# Fitting a minibinder to a DUF1844 protein, change by change

How does a small protein grip a surface where greasy side chains sit beside charged and polar ones? It has to cover the hydrocarbon without stranding polar groups away from water. That is the problem posed by a DUF1844 domain-containing protein from a Poribacteria bacterium, whose site spans helices, short strands and loops.

The target sequence, which may be one domain of the protein: MAEASNESSDSSQSTQDRPKLPPVDFSAFIAELGMTAVTYLGGYQNPETKEVLVDLEMAKRTIDTIDLLKEKTKGNLTAPESNLLDNTLYNLRMTYIRIANNPPPPPTPGTSESGSEAPSEETKPENE

The starting 64-residue binder: PFYFAFSRFKGLSKSELKSAMESIEEQFKEMLKDLDDEELVEKVLKTLRKFFRYYEYEIIEALN

In silico complex, binder last:
């Protein structure tokens, strides 16, 4: 039985079977940045502490990065690229403001209960 | 970019990482509901899922 002492993270042989990144695409790049901002804005609950992790400084930096890209690409985007960028930037800013005004409570050690559960509205997606 | 934000989740099991990525996807999907371009939204969500698979693999491999 082999030991589990293989602490080397050498993945130099991992050119097979690993998932591939999507092709380079400006819309994909914006989506990645948007998802990064969502992650910092509490789009993930820590399963160990059950708290939502918010990092407003990194969220703002990510949002400002998208804003910088909008400025640097002015006049150089296709309509779908521009629409995605503008929509993402707008919604991230709105979410940032909402979270900054009502941040989630900090985690507490040894307890799995954190903050009040906001009531979910009954969402009926409009006709898809 | 996304890799650095997600590195805070080192130590999660595979199922916990999958749950985290699904939660982030749902919140990002909510942001995209204002777009009036269903093809664009679907393309973006598919692209995000490819990022998720890539980072899930990278994090799991780093645990070994």
């Amino acid at each position: 039985m082999a030991e589990a002492s293989n602490e080397s993270s050498d993945s130099s042989q991992s050119t097979q079977d690993r998932p591939k990144l999507p092709p380079v695409d400006f819309s994909a790049f914006i989506a990645e940045l948007g998802m990064t901002a969502v992650t910092y804005l509490g789009g993930y609950q820590n399963p160990e502490t059950k708290e939502v992790l918010v990092d407003l400084e990194m969220a703002k930096r990510t949002i400002d990065t998208i804003d910088l890209l909008k400025e640097k690409t002015k006049g150089n985007l296709t309509a779908p690229e521009s629409n995605l960028l503008d929509n993402t930037l707008y919604n991230l800013r709105m979410t940032y403001i909402r979270i900054a005004n009502n941040p989630p409570p900090p985690p507490t050690p040894g307890t799995s209960e954190s903050g009040s559960e906001a009531p979910s509205e009954e969402t009926k997606p409009e006709n898809e | 970019p996304f890799y650095f934000a997600f590195s805070r989740f080192k130590g999660l099991s595979k199922s916990e990482l999958k749950s985290a990525m699904e939660s982030i996807e749902e919140q990002f999907k909510e942001m995209l509901k204002d777009l009036d371009d269903e093809e664009l939204v679907e393309k973006v969500l598919k692209t995000l899922r490819k990022f998720f698979r890539y980072y899930e693999y990278e994090i799991i491999e780093a645990l070994n």

Every structure and effect described here comes from a prediction model, and none is measured.

## What does I24F+M31E+Y57F do to the starting design?

The combination is predicted to be severely damaging. Originally, binder Ile24 rests against target Val38, Thr39 and Gly43, Met31 against Val38, Thr88 and Leu92, and Tyr57 against Arg18 and Pro19. Afterward the model cannot place the binder reliably. Crowding at 24 or a buried charge at 31 could be responsible.

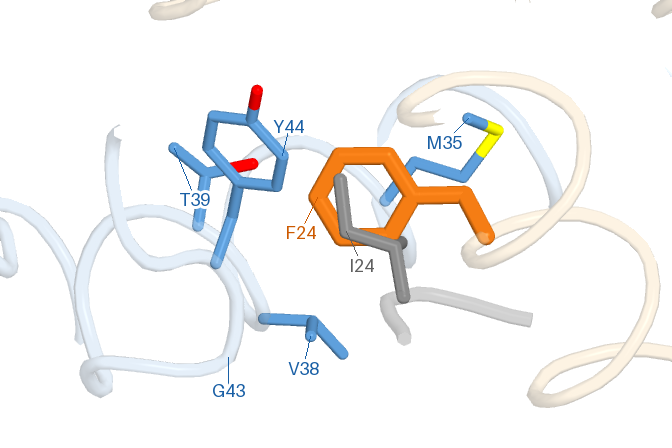
I24F near target Val38, Thr39 and Gly43, with the old side chain gray, the new one orange and target residues blue. The close-ups each come from a single predicted structure, whose polar contacts are dashed; the text follows the consensus of the predictions, so the two can differ.

## How does F28Y+L32M+V44L fare?

These changes are predicted to be tolerated. In the binder's first helix, Tyr28 trades target Val38 for Met35, and Met32 reaches Thr88. In the second, Leu44 adds target Ser27, Ala28 and Ala31. Losses elsewhere, including binder Tyr55's hydrogen bond to target Glu32, may offset the gains. The starting design stays.

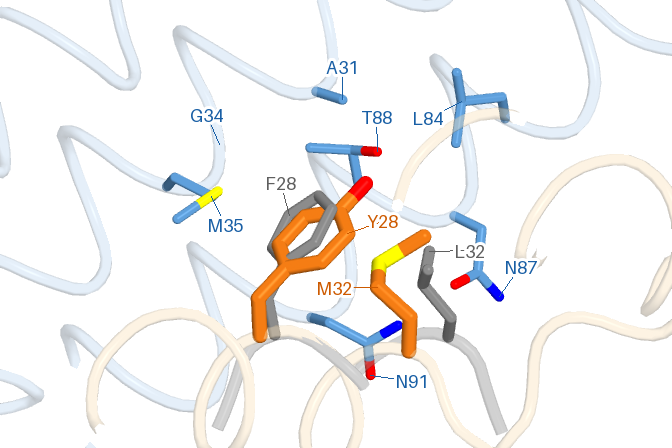
F28Y and L32M near target Ala31, Gly34, Met35 and Thr88.

## What about Y57F alone?

By the model, binding is about as likely as before. The binder's ring still lies against target Arg18 and Pro19, so its hydroxyl seems dispensable. The change is not kept, but it points suspicion for the first candidate's failure toward I24F or M31E.

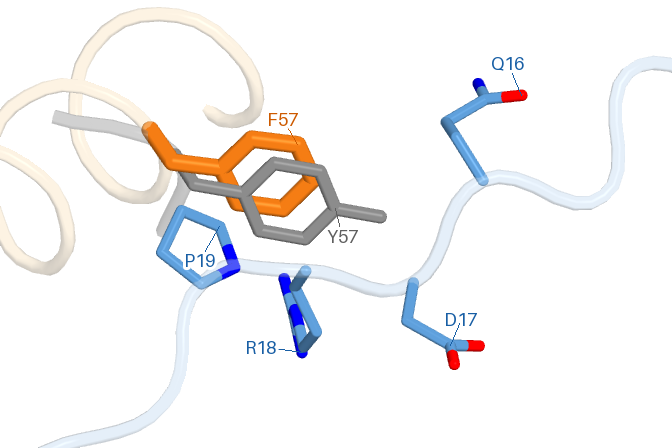
Y57F beside target Arg18 and Pro19.

## What happens with E58K?

The charge reversal is predicted to be tolerated, and is not adopted. Glu58, late in the binder's second helix, has no lasting target contact here, while Lys58 sits near the positive target Arg18. Surrounding water may soften the repulsion.

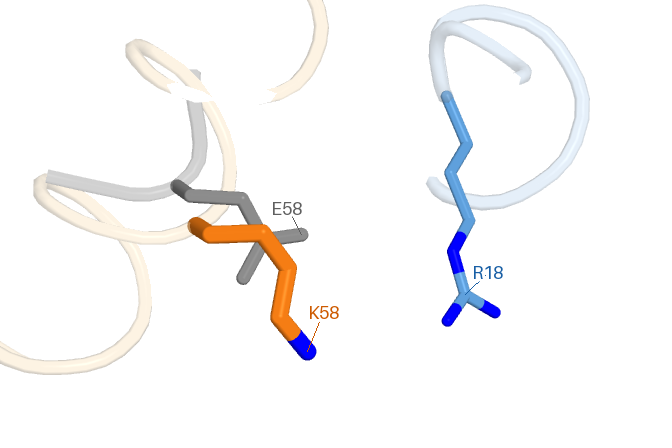
E58K beside target Arg18.

## Where does P1Q+K50Q+F51Y lead?

This candidate is more likely to bind, by the model, and becomes the best design so far. Binder Tyr51 keeps phenylalanine's contacts with target Leu21, Pro22 and Glu32, adds Met35, and hydrogen-bonds to Glu32. A ring tipped with a hydroxyl plausibly suits this mixed patch. Credit cannot be separated, though: Gln1 also settles against target Leu33, and Gln50 sheds a charge while staying on target Pro22.

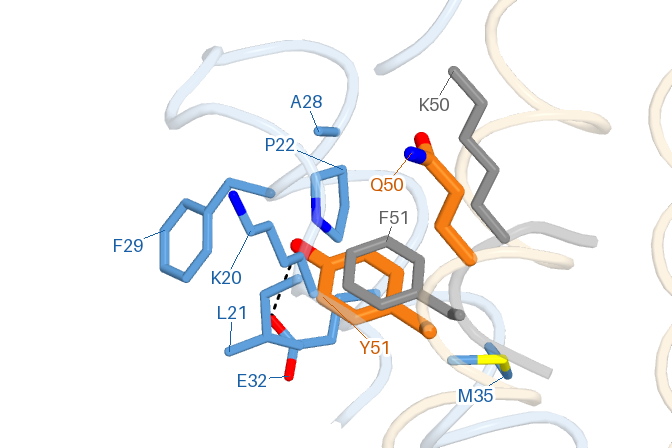
F51Y and K50Q near target Leu21, Pro22, Glu32 and Met35.

## How does R8F+L12W+Q27T compare?

The model sees little difference, so none of these is carried forward. In the binder's opening loop, Phe8 gives up arginine's hydrogen bonds to the backbone of target Thr39 and Leu53, while Trp12 extends from Tyr44 to Asn46. The shorter Thr27 loses target Gly43. Added surface may simply balance lost hydrogen bonds.

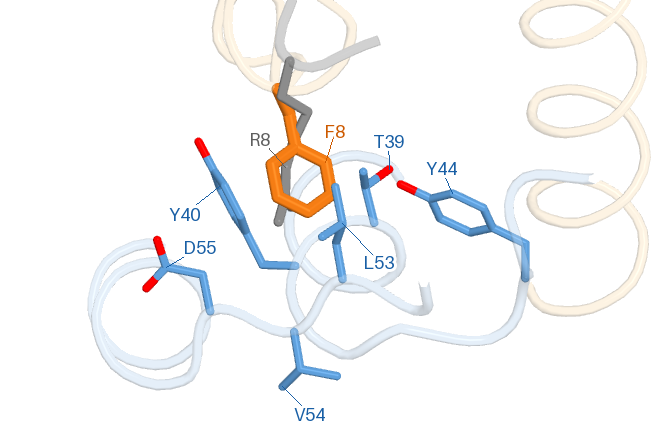
R8F near target Thr39, Tyr40 and Leu53.

## And F2P+A5P+L12W?

This set is predicted to be advantageous, and all of it is kept. Binder Pro2 largely abandons phenylalanine's contacts with target Glu32, Met35 and Thr36, while Pro5 holds alanine's place against Thr39 and Tyr40. Trp12 reaches beyond target Tyr44 to Asn46 and Pro47. Prolines restrict backbone motion, so they may steady the loop that presents this broad ring, although no change is isolated.

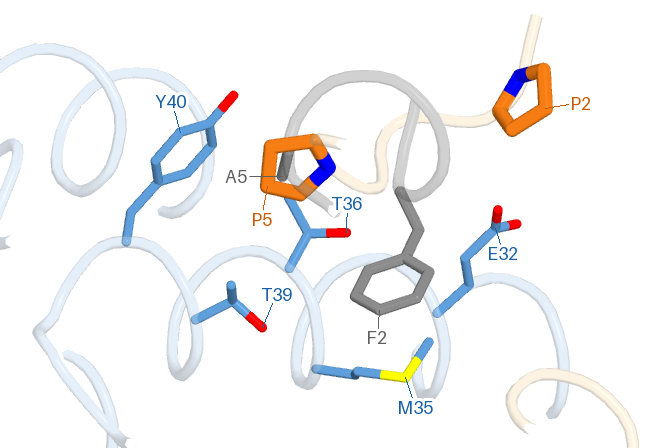
A5P and F2P near target Glu32, Thr36, Thr39 and Tyr40.

## What does Y3F+M31L+D34E change?

These conservative swaps are predicted to be tolerated, leaving the best design so far in place. Binder Phe3 retains target Phe29 and Leu33 but loses Thr36. Leu31 loses target Thr88 yet preserves the backbone hydrogen bonds to Asn87 and Asn91, which need no particular side chain. Glu34, like aspartate, only grazes those asparagines.

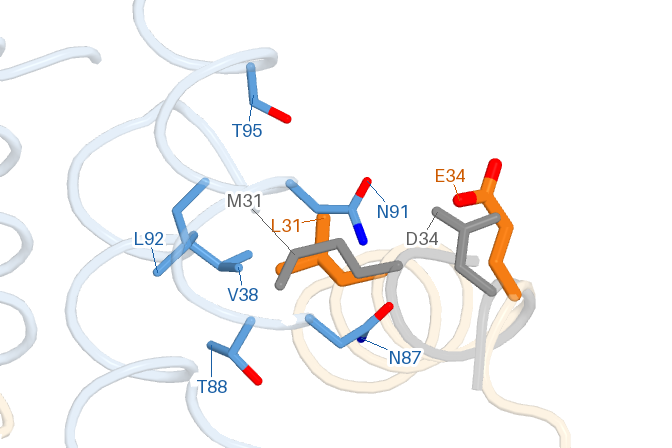
M31L and D34E near target Asn87, Thr88 and Asn91.

## How does F9Y+W12L+D34E turn out?

The candidate is far less likely to bind, by the model. Binder Phe9 lies against target Thr39 and Tyr44, but Tyr9 finds no lasting partner, and Leu12 loses tryptophan's reach to Asn46. Glu34 remains peripheral and has already appeared in a tolerated set, so the loop changes are the likelier cause.

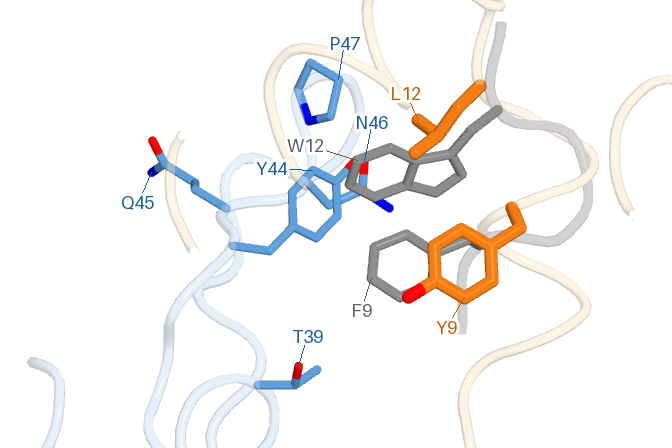
W12L and F9Y near target Thr39, Tyr44, Asn46 and Pro47.

## What comes of Q27R?

Predicted binding holds steady, and glutamine stays. In the binder's first helix, Arg27 still touches target Val38 and Gly43, with its backbone partner switching from Gly43 to Gly42. Both side chains offer a hydrocarbon stem and a hydrogen-bonding tip, which may explain the easy exchange.

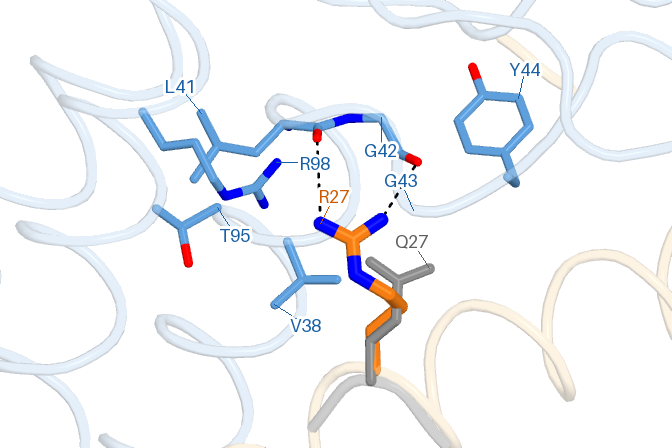
Q27R near target Val38, Gly42 and Gly43.

## What is the effect of S23I+L35T+Y51I?

Together they are predicted to be heavily damaging. Binder Ile23 touches target Tyr44 but forfeits serine's hydrogen bond to Gly43. Thr35 trades leucine's contacts with target Asn83, Leu84 and Asn87 for a hydrogen bond to Asn87. Ile51 keeps only target Pro22 and Glu32, losing Leu21, Met35 and a hydrogen bond to the Ala28 backbone. Any of these losses could contribute.

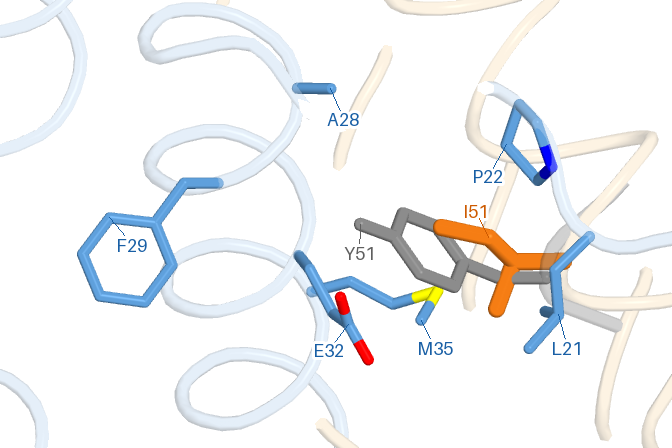
Y51I near target Leu21, Pro22, Ala28, Glu32 and Met35.

## And L32M+Y51I+Y57F?

Binding becomes less likely, by the model. Binder Met32 gains a firmer footing on target Leu84 and Thr88, and Phe57 loses a hydrogen bond to Arg18, while Ile51 retreats to Pro22 alone. Since L32M and Y57F appeared in tolerated candidates, losing the broad ring at 51 is the leading suspect.

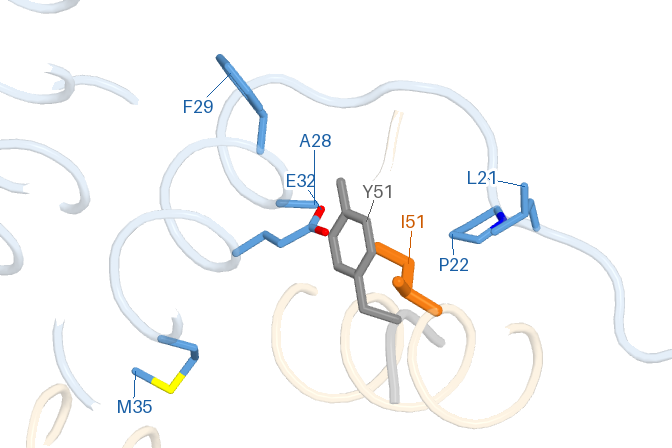
Y51I amid target Leu21, Pro22, Glu32 and Met35.

## Where does S23E+F28I+Y54F land?

The trio is predicted to be tolerated, and is set aside. Binder Glu23 moves serine's backbone hydrogen bond from target Gly43 to Gln45. Ile28 swaps target Gly34 and Thr88 for Val38, and Phe54 adds Arg18 to its Leu21 contact. Each apparently finds partners comparable to the old ones.

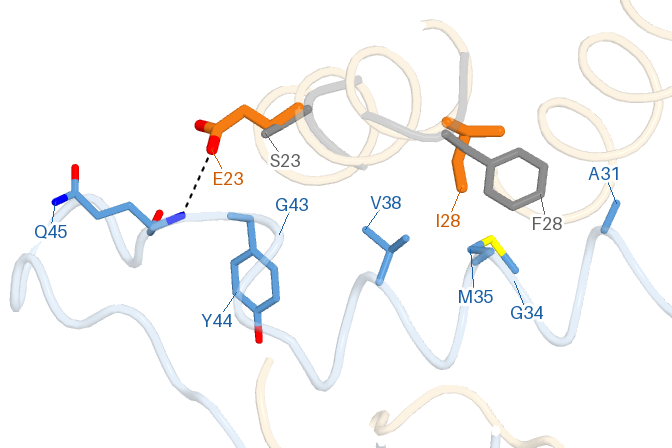
F28I and S23E near target Gly34, Val38, Gly43 and Gln45.

## What does L35F do?

This single change is predicted to be strongly damaging. In the loop between the binder's helices, Phe35 touches the same target residues as leucine: Asn83, Leu84 and Asn87. Those contacts do not explain the drop. A rigid ring might disturb the turn, and binder Phe28 does lose touch with target Thr88.

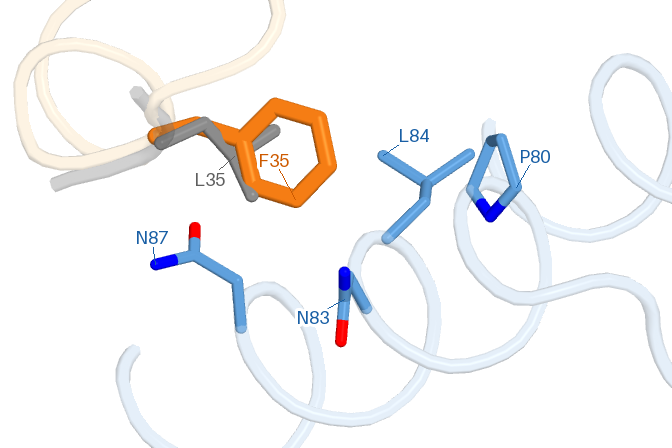
L35F beside target Asn83, Leu84 and Asn87.

## What does A20V do?

The model finds it advantageous, making this candidate the best design so far. Binder Val20, in the first helix, meets target Tyr44 as alanine does, and its extra methyl groups probably fit the ring more snugly. Neighbors adjust too: binder Ser23 now hydrogen-bonds to Tyr44 instead of Gly43, Trp12 adds target Gln45, and Phe9 shifts from Tyr44 to target Leu53.

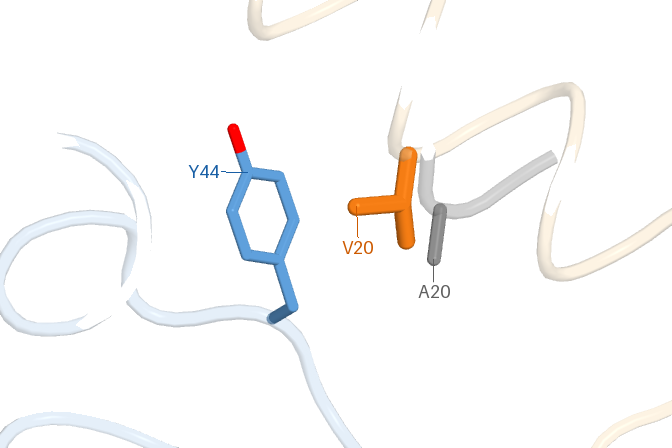
A20V beside target Tyr44.

## How does R8F+W12M+Y51L perform?

This combination is predicted to be damaging. Binder Phe8 touches more of the target but gives up arginine's salt bridge to Asp55. Met12 merely brushes target Asn46, where tryptophan spans Tyr44 through Pro47. Leu51 loses target Leu21, Met35 and the hydrogen bonds to Ala28 and Glu32. With R8F previously part of a tolerated set, the lost rings seem the likelier culprits.

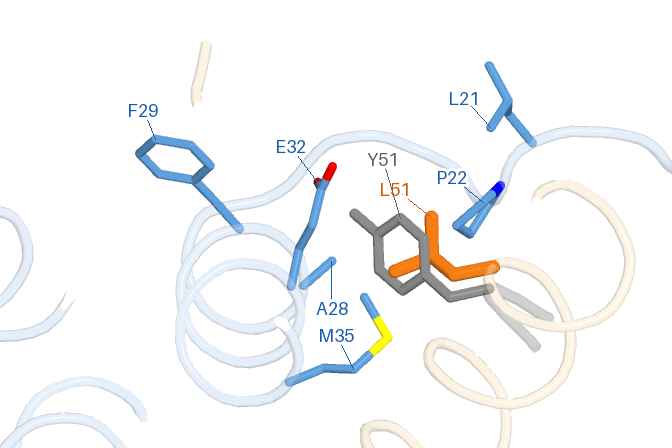
Y51L near target Leu21, Ala28, Glu32 and Met35.

## What follows from I24A+L48P+Y51E?

By the model, this candidate is much less likely to bind, and the binder shifts position. Its smaller Ala24 still reaches target Val38, but Pro48 loses leucine's hold on Ala31 and Met35, and Glu51 detaches altogether. Proline may disrupt the second helix, and glutamate may be repelled by target Glu32.

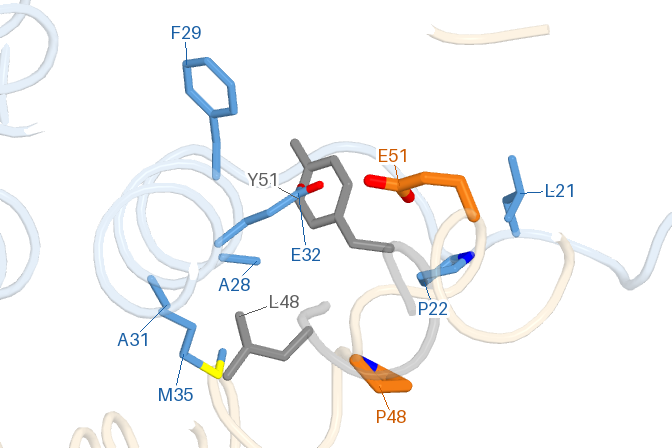
Y51E and L48P near target Ala31, Glu32 and Met35.

## What does this target want from a binder?

The best design overall carries P1Q+F2P+A5P+L12W+A20V+K50Q+F51Y. It is predicted to be far more likely to bind than the start, with a confidently modelled interface.

Its sequence: QPYFPFSRFKGWSKSELKSVMESIEEQFKEMLKDLDDEELVEKVLKTLRQYFRYYEYEIIEALN

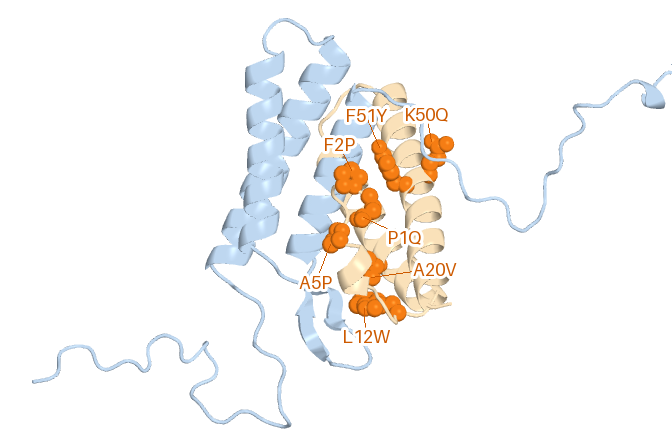
The final complex, with the target pale blue, the binder pale orange and the changed side chains as orange spheres.

The predictions favor an aromatic ring at binder position 51, with tyrosine covering target Leu21, Pro22 and Met35 while hydrogen-bonding to Glu32. Around target Tyr44, they favor a broad Trp12 and a compact, hydrophobic Val20, supported by a loop carrying Pro2, Pro5 and Phe9. Along the target's helices, they favor keeping hydrophobic side chains at binder positions 24, 31, 35 and 48. Positions 27, 57 and 58 look more forgiving.

The clearest thing to avoid is phenylalanine at 35. Evidence from combined changes also argues against replacing the rings at 12 and 51, resizing Ile24, or introducing tyrosine at 9, glutamate at 31 or proline at 48.